Biochemist: The target is 2-amino-4-hydroxy-6-hydroxymethyldihydropteridine pyrophosphokinase from Planctomycetota: MADAYVGLGSNVGDRAALLRRAIGLLARSQGVEVAAVSAFIETEPVGGPAGQPMYLNAVVHLRVAISPHELLDRLLGIEAELGRVRGERWGPRTIDLDLLLYDSLVLRTASLTLPHPRMHERRFVLGPLAEIAPQAVHPTTGRTVAELLSELRG

The starting antibody Fv, with heavy (HC) and light (LC) chains each numbered sequentially, is: VH: QVQLVESGGGVVQPGRSLRLSCAASGFTFSDYFMHWVRQAPGKGLEWVAIIFLSGIFKYYADSVKGRFTISRDNSKNTLHLQMNSLRAEDTAIYYCARASYLQAGSSRDFTFDVWGQGTTVTVSS VL: QSVLTQPPSVSEAPRQRVTISCSGSSSNFGGLYINWYQQFPGKAPKLLIYYDNSRPSGVSDRFSGSKSGTSASLAISGLQSEDEAYYYCAAFVSRNTPVVFGGGTKLTVL

In silico complex, binder last:
């Protein structure tokens, strides 16, 4: 079993219901166990078009018996299941599931970079992650999640 | 020497089946999402299907749903397209394409950085 | 319901600059990355631009991409006869129907 951490975010529709449904789909996945779920927090959008609605963000701790690429496939499959916007082929994504950490693995393949390349810059990731795993180490910086969070301004 | 080579095309009657294969070499096949893209004579590019890294998740264009099945064998570095109940409008060059998936901020993207040379399927009575 | 729209053809004299447009529905176009592919007659497509404006290794800096609002553009400067080809924009639209191509633009170098 490996320890994996996944960021969840939604700014469209019933955001809390979408996050709960994503967690439920993860919990029912073969080779995946949900070990902890952070509080759901509301955050301002970072980047993207002006006037976006507020995000609801969370982080989950998973214990997994599947590889990082198999987990990525699962996360993208859940996004596909939950992300359809009826009547719009060009509609916004309804939920994002981002693989943040997988044990202490440093990985750069054509389809996956671990640790997540932007997690260390994002309060909406580090805050919820620090709630459930403050001592987890970001393997490329050598810093704990708590240390990375304290290094962000404000 | 990254390469994708398609095979299995041919001339068939409507209602018949064909199985296309794509042999990959020179790269770690299991690291890439794989796609089929087709091009009817004198027409533009049309996406047909995607298969994810493990081969479990598969998605299809509406025009082929229920008739075509994409599959991959990561131990043999091969991608397949089983095409059943073929129609005249399926006549095209079929390309195998590998896609890298890039995590860039909140945006997601697949880029087709390597394409095969194509195999021709002609559905004609 | 919306597709990526490209002009069917553009033409320009050698050494000049040409721009090929790609436009789509306004509802989510700004949230999509636009990729560009070059295709010579009888050949497979080749990636020219990804992430709206990034070039793969080996692609000349004469090719550039940009995006604003509901439109993306491929610009080709210093036109050469070997640039004569079809050019397609593409976007990742949804995880269920991942890729949509524009109709393609034939570039003629006069």

Structural biologist: Every structure and every gain, loss or tie here is computed, not measured.

Biochemist: Take HC S100→H/R108→H. S100 rests against target A110, while R108 salt-bridges target E79 and D98 and hydrogen-bonds to L97's backbone.

Structural biologist: That mutant ranks lower. H100 only grazes A110, and H108 just hydrogen-bonds to E79. Shorter and mostly neutral, histidine probably cannot span the acids as arginine does.

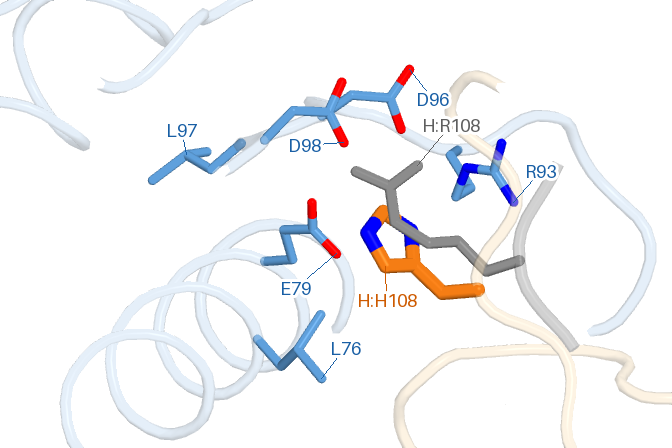
HC R108→H near target E79 and D98, with the old side chain gray, the new orange and the target blue. The close-ups each come from a single predicted structure, whose polar contacts are dashed; a bond that most other predictions lack is treated as absent in the text.

Biochemist: What about HC F33→L/S107→G? F33 lies against target L76 and S111; S107 brushes target R93.

Structural biologist: It is predicted to bind far more weakly, with no reliable placement. Lost aromatic packing or a floppier CDR-H3 could be responsible.

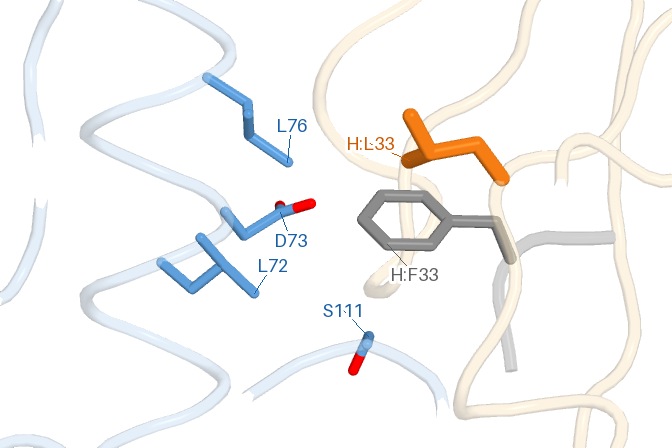
HC F33→L near target L76 and S111.

Biochemist: And HC S54→I/Y101→R? S54 hydrogen-bonds to target D73. Y101 covers target L72, L76 and S111, and pairs backbones with A110.

Structural biologist: Computed to be strongly unfavorable. I54 meets E70 but keeps only its backbone bond to D73. R101 bonds to S111's backbone and abandons the leucines, which presumably prefer a ring to a charge.

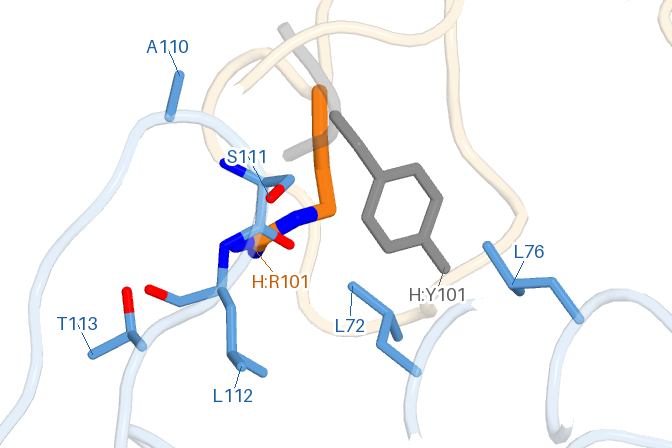
HC Y101→R near target L72, L76 and S111.

Biochemist: Next is HC F33→L/G55→S/F57→L. Besides F33's contacts, G55 skims target D73, and F57 lies across target D73, R74 and G77.

Structural biologist: It ranks far lower and finds no dependable pose. Removing flat rings may loosen the fit against that helix, though no change is isolated.

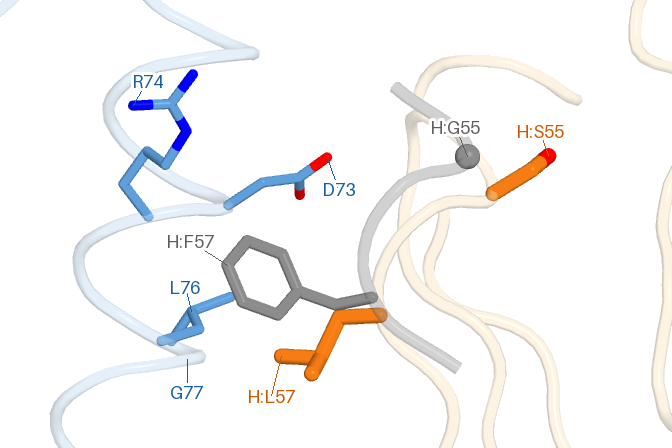
HC G55→S/F57→L near target D73, R74 and G77.

Biochemist: How about HC S107→H with LC N28→Y/V93→D? S107 brushes target R93. N28 bonds to target W90's backbone and touches G91, and V93 contacts W90.

Structural biologist: This is predicted to bind more tightly and becomes the template, the design we build on. Y28 spreads over W90, G91 and P92, while H107 and D93 keep similar contacts. A broad ring plausibly suits that tryptophan and proline surface, but the credit is shared.

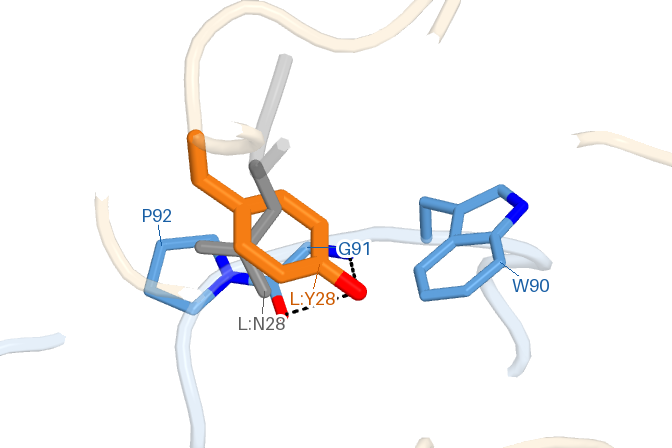
LC N28→Y near target W90, G91 and P92.

Biochemist: Now HC S100→T/A104→D. S100 touches target A110, and A104 has no consistent partner.

Structural biologist: The pair is computed to be favorable and joins the template. T100 keeps A110. D104 salt-bridges target R118 and R122, and neighboring HC Q103 and G105 gain hydrogen bonds to the target. Charge pairing likely helps, despite target D98 nearby, though T100 may contribute.

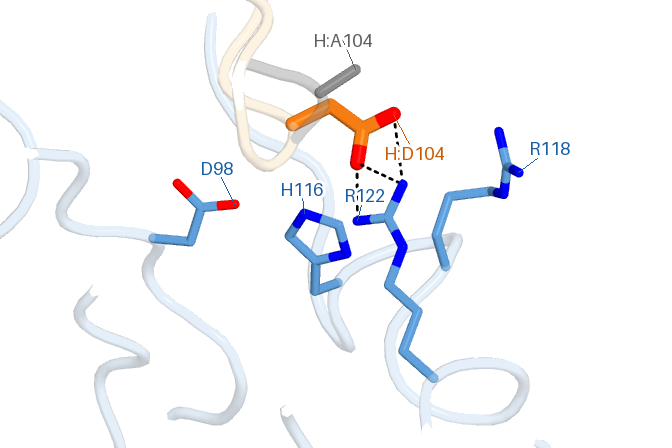
HC A104→D near target D98, R118 and R122.

Biochemist: Consider HC L102→D/S106→P with LC G31→D. Only S106 has a steady contact, a backbone bond to target R93.

Structural biologist: It ranks much lower. The pose shifts, D102 and P106 merely graze R93, and D31 skims target P49. Proline lacks a backbone NH and restricts the loop, which may explain the lost bond.

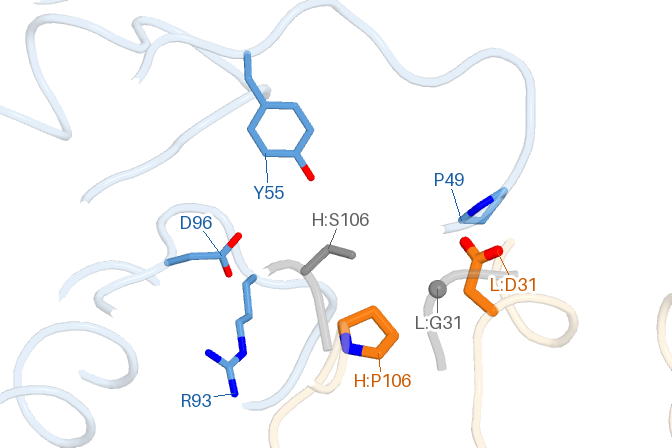
HC S106→P and LC G31→D near target P49 and R93.

Biochemist: What of HC G105→S with LC G31→D/N96→R? G105's backbone bonds to target R93 and D98, and G31 is free. N96 now bonds to the backbone of target E88 and R89.

Structural biologist: It ranks about level, so the template stays. S105 bonds to target D98 and R122 but drops R93, D31 hardly engages, and R96 trades its bonds for a like-charged neighbor, R89. Gains and losses may cancel.

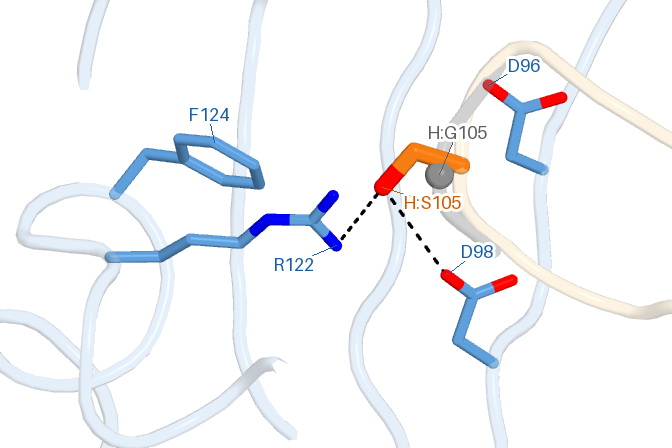
HC G105→S near target D98 and R122.

Biochemist: Then HC D109→E with LC G31→D, where neither original residue steadily touches the target?

Structural biologist: Predicted to bind more weakly. E109 makes no lasting contact, and D31 skims target G47, G48 and Q52. HC Q103 and G105 lose bonds to target L99 and R93, so the effect may come indirectly through loop shape.

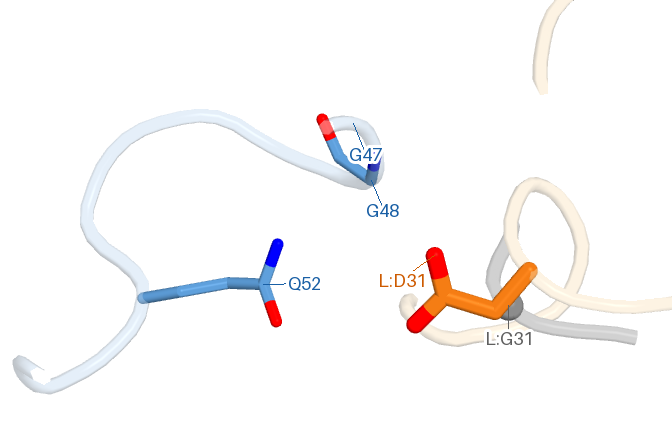
LC G31→D near target G47, G48 and Q52.

Biochemist: Take HC F52→S/R108→N with LC D93→E. F52 sits against target D73 and L76, R108 bridges target E79 and D98, and D93 now just brushes target W90 and G91.

Structural biologist: The combination is computed to be very unfavorable. S52 hydrogen-bonds to D73 but leaves L76, N108 forms no salt bridges, and E93 has no steady partner. Small polar groups seem poor substitutes for the ring and the long cation.

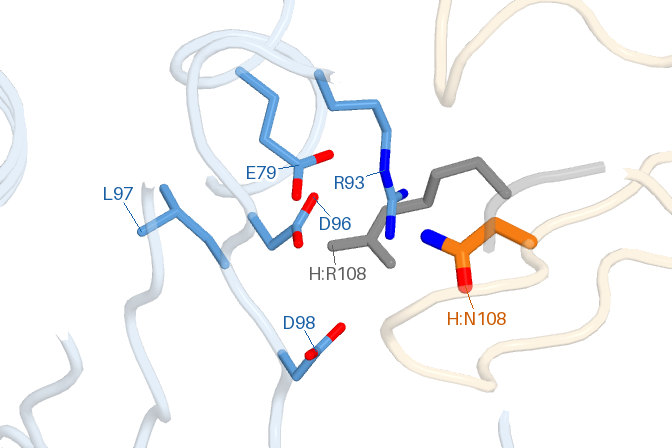
HC R108→N near target E79 and D98.

Biochemist: And HC F52→N/S106→N with LC F92→Y? F52 covers target D73 and L76, S106 bonds to target R93, and F92 grazes L76 and R93.

Structural biologist: That one ranks far lower. N106 keeps R93 and adds a bond to target V46's backbone, while Y92 remains peripheral. N52 bonds to D73 but loses L76, suggesting that extra hydrogen bonds don't repay lost hydrophobic contact here.

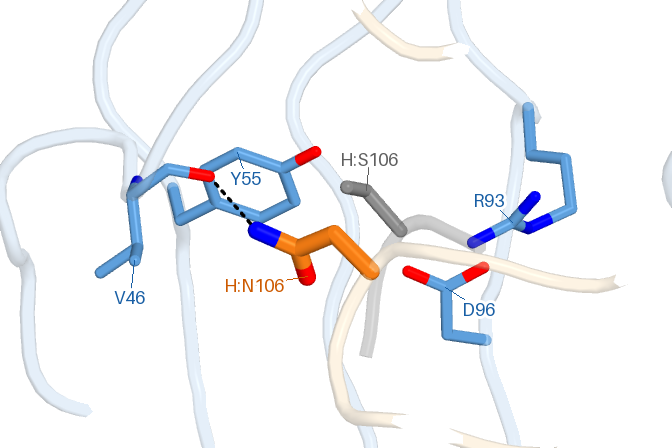
HC S106→N near target V46 and R93.

Biochemist: What happens with LC L32→I/N96→R? L32 leans on target W90, and N96 bonds to the target's E88 and R89 backbone.

Structural biologist: Predicted binding is essentially unchanged, and the template stands. I32 keeps W90, while R96 only skims the loop. N96's bonds appear dispensable.

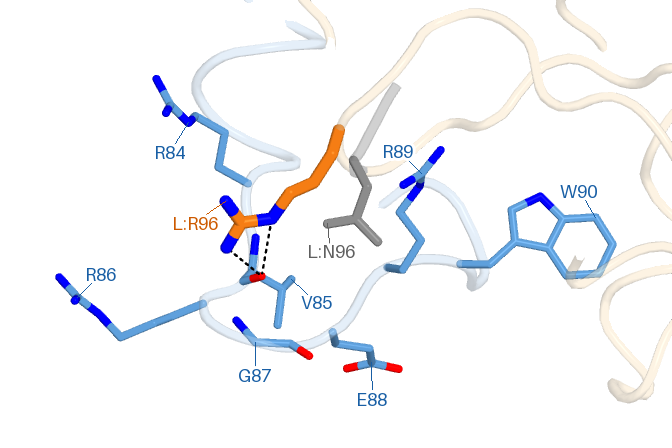
LC N96→R near target E88 and R89.

Biochemist: Next, HC F52→L/R108→L, replacing the ring on target D73 and L76 and the bridge to target E79 and D98.

Structural biologist: It is predicted to bind much more weakly. L52 touches only D73. L108 reaches L76 but cannot pair with the acids, so hydrophobicity alone seems insufficient.

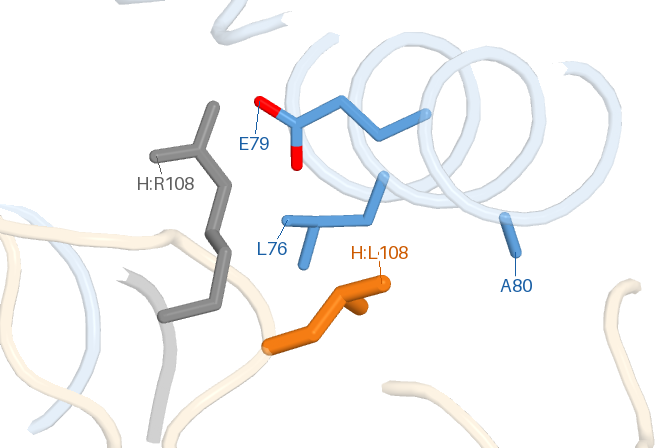
HC R108→L near target L76 and E79, with the old binder overlaid on the new pose.

Biochemist: How does HC Y101→W with LC D93→S fare? Y101 contacts target L72, L76, A110 and S111, while D93 brushes target W90 and G91.

Structural biologist: It ranks lower. S93 bonds to target R89's backbone. W101 loses L72 but keeps the rest, and HC Q103's contacts rearrange, so the larger ring may fit less well.

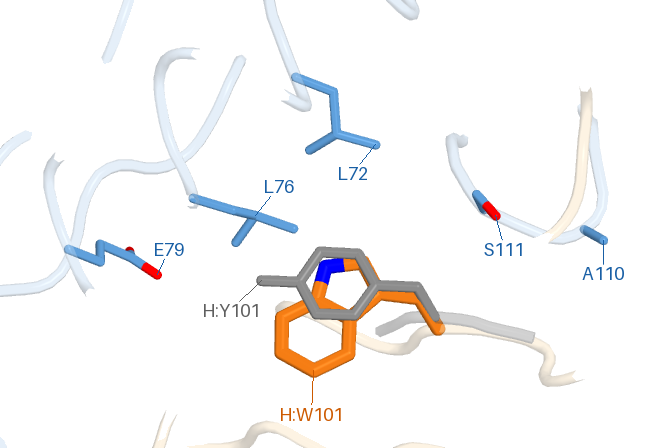
HC Y101→W near target L72, L76 and A110.

Biochemist: Now HC F52→W/R108→W with LC Y28→H. On the target, F52 touches D73 and L76, R108 pairs with E79 and D98, and Y28 covers W90 through P92.

Structural biologist: Computed to be highly unfavorable, without a trustworthy pose. Crowding and lost charge pairing are plausible causes, but no contacts confirm that.

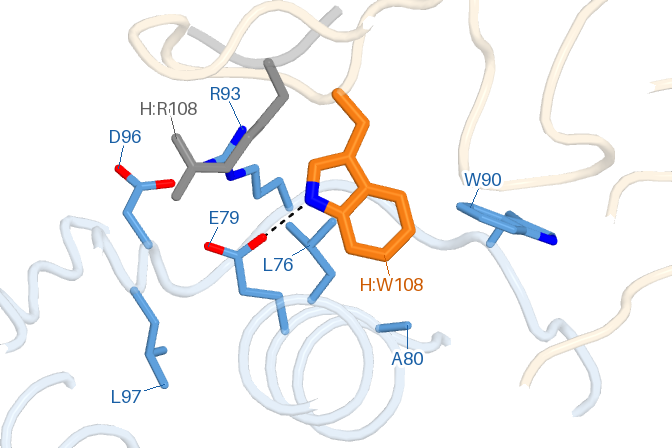
HC R108→W near target L76, E79 and R93.

Biochemist: What about HC Y32→L with LC S94→G? Y32 meets target A110, and S94 meets target R93.

Structural biologist: Weaker binding is predicted. L32 retains A110, and G94 only grazes R93 and its surroundings. These modest differences don't clearly explain the drop.

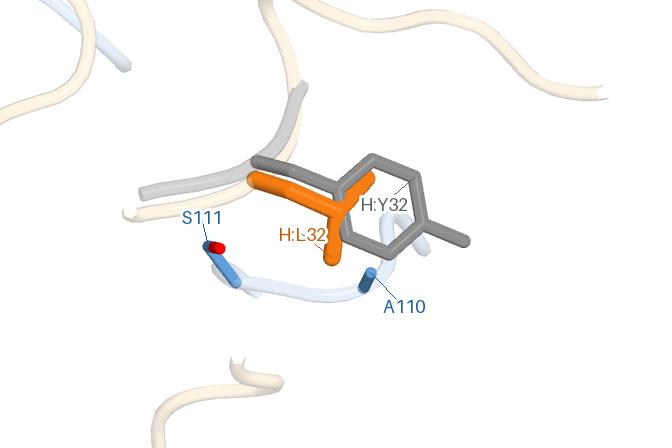
HC Y32→L near target A110 and S111.

Biochemist: And HC F33→Q with LC Y28→I/D93→L? F33 now contacts target L72, L76 and S111. Y28 covers the target's W90 loop, which D93 brushes.

Structural biologist: It ranks far lower, and its placement is uncertain. Polar glutamine probably suits the leucines poorly, but Y28's ring disappears too.

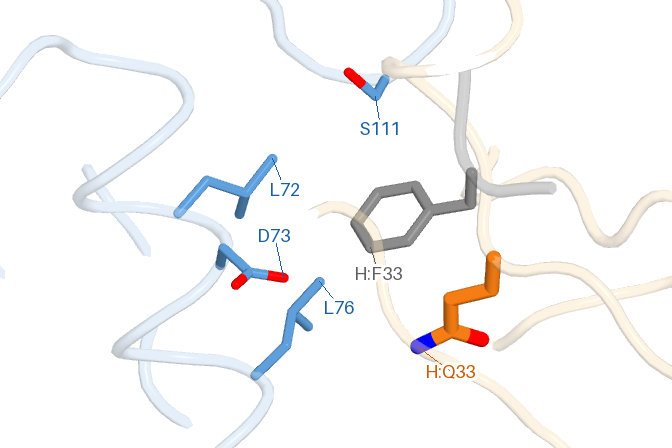
HC F33→Q near target L72, L76 and S111.

Biochemist: Which design comes out best overall?

Structural biologist: The template carrying HC S100→T/A104→D/S107→H and LC N28→Y/V93→D. It ranks far above the start and has a confidently modelled interface: VH: QVQLVESGGGVVQPGRSLRLSCAASGFTFSDYFMHWVRQAPGKGLEWVAIIFLSGIFKYYADSVKGRFTISRDNSKNTLHLQMNSLRAEDTAIYYCARATYLQDGSHRDFTFDVWGQGTTVTVSS VL: QSVLTQPPSVSEAPRQRVTISCSGSSSYFGGLYINWYQQFPGKAPKLLIYYDNSRPSGVSDRFSGSKSGTSASLAISGLQSEDEAYYYCAAFDSRNTPVVFGGGTKLTVL

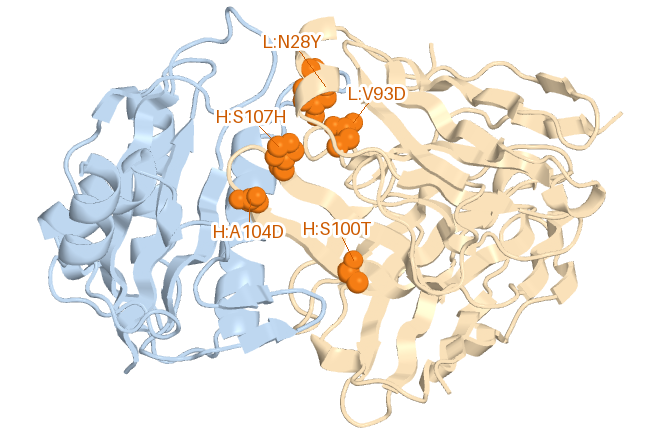
The final complex, with the target pale blue, the binder pale orange and changed side chains as orange spheres.

Biochemist: So what does this target want?

Structural biologist: The predictions favor aromatic rings at HC F33, F52, F57 and Y101 along the target helix bearing L72, D73 and L76, with HC S54 hydrogen-bonding to D73. They favor complementary charges in CDR-H3: R108 for target E79 and D98, and D104 for target R118 and R122. Around target W90, they favor a broad ring at LC 28 and an aliphatic side chain at LC 32, while LC 96 looks tolerant.

Every mutant has several changes, so these assignments are inferences. Still, the predictions argue against shrinking the HC rings, making them polar, enlarging F52 or Y101 to tryptophan, removing R108's charge, or putting proline at HC 106.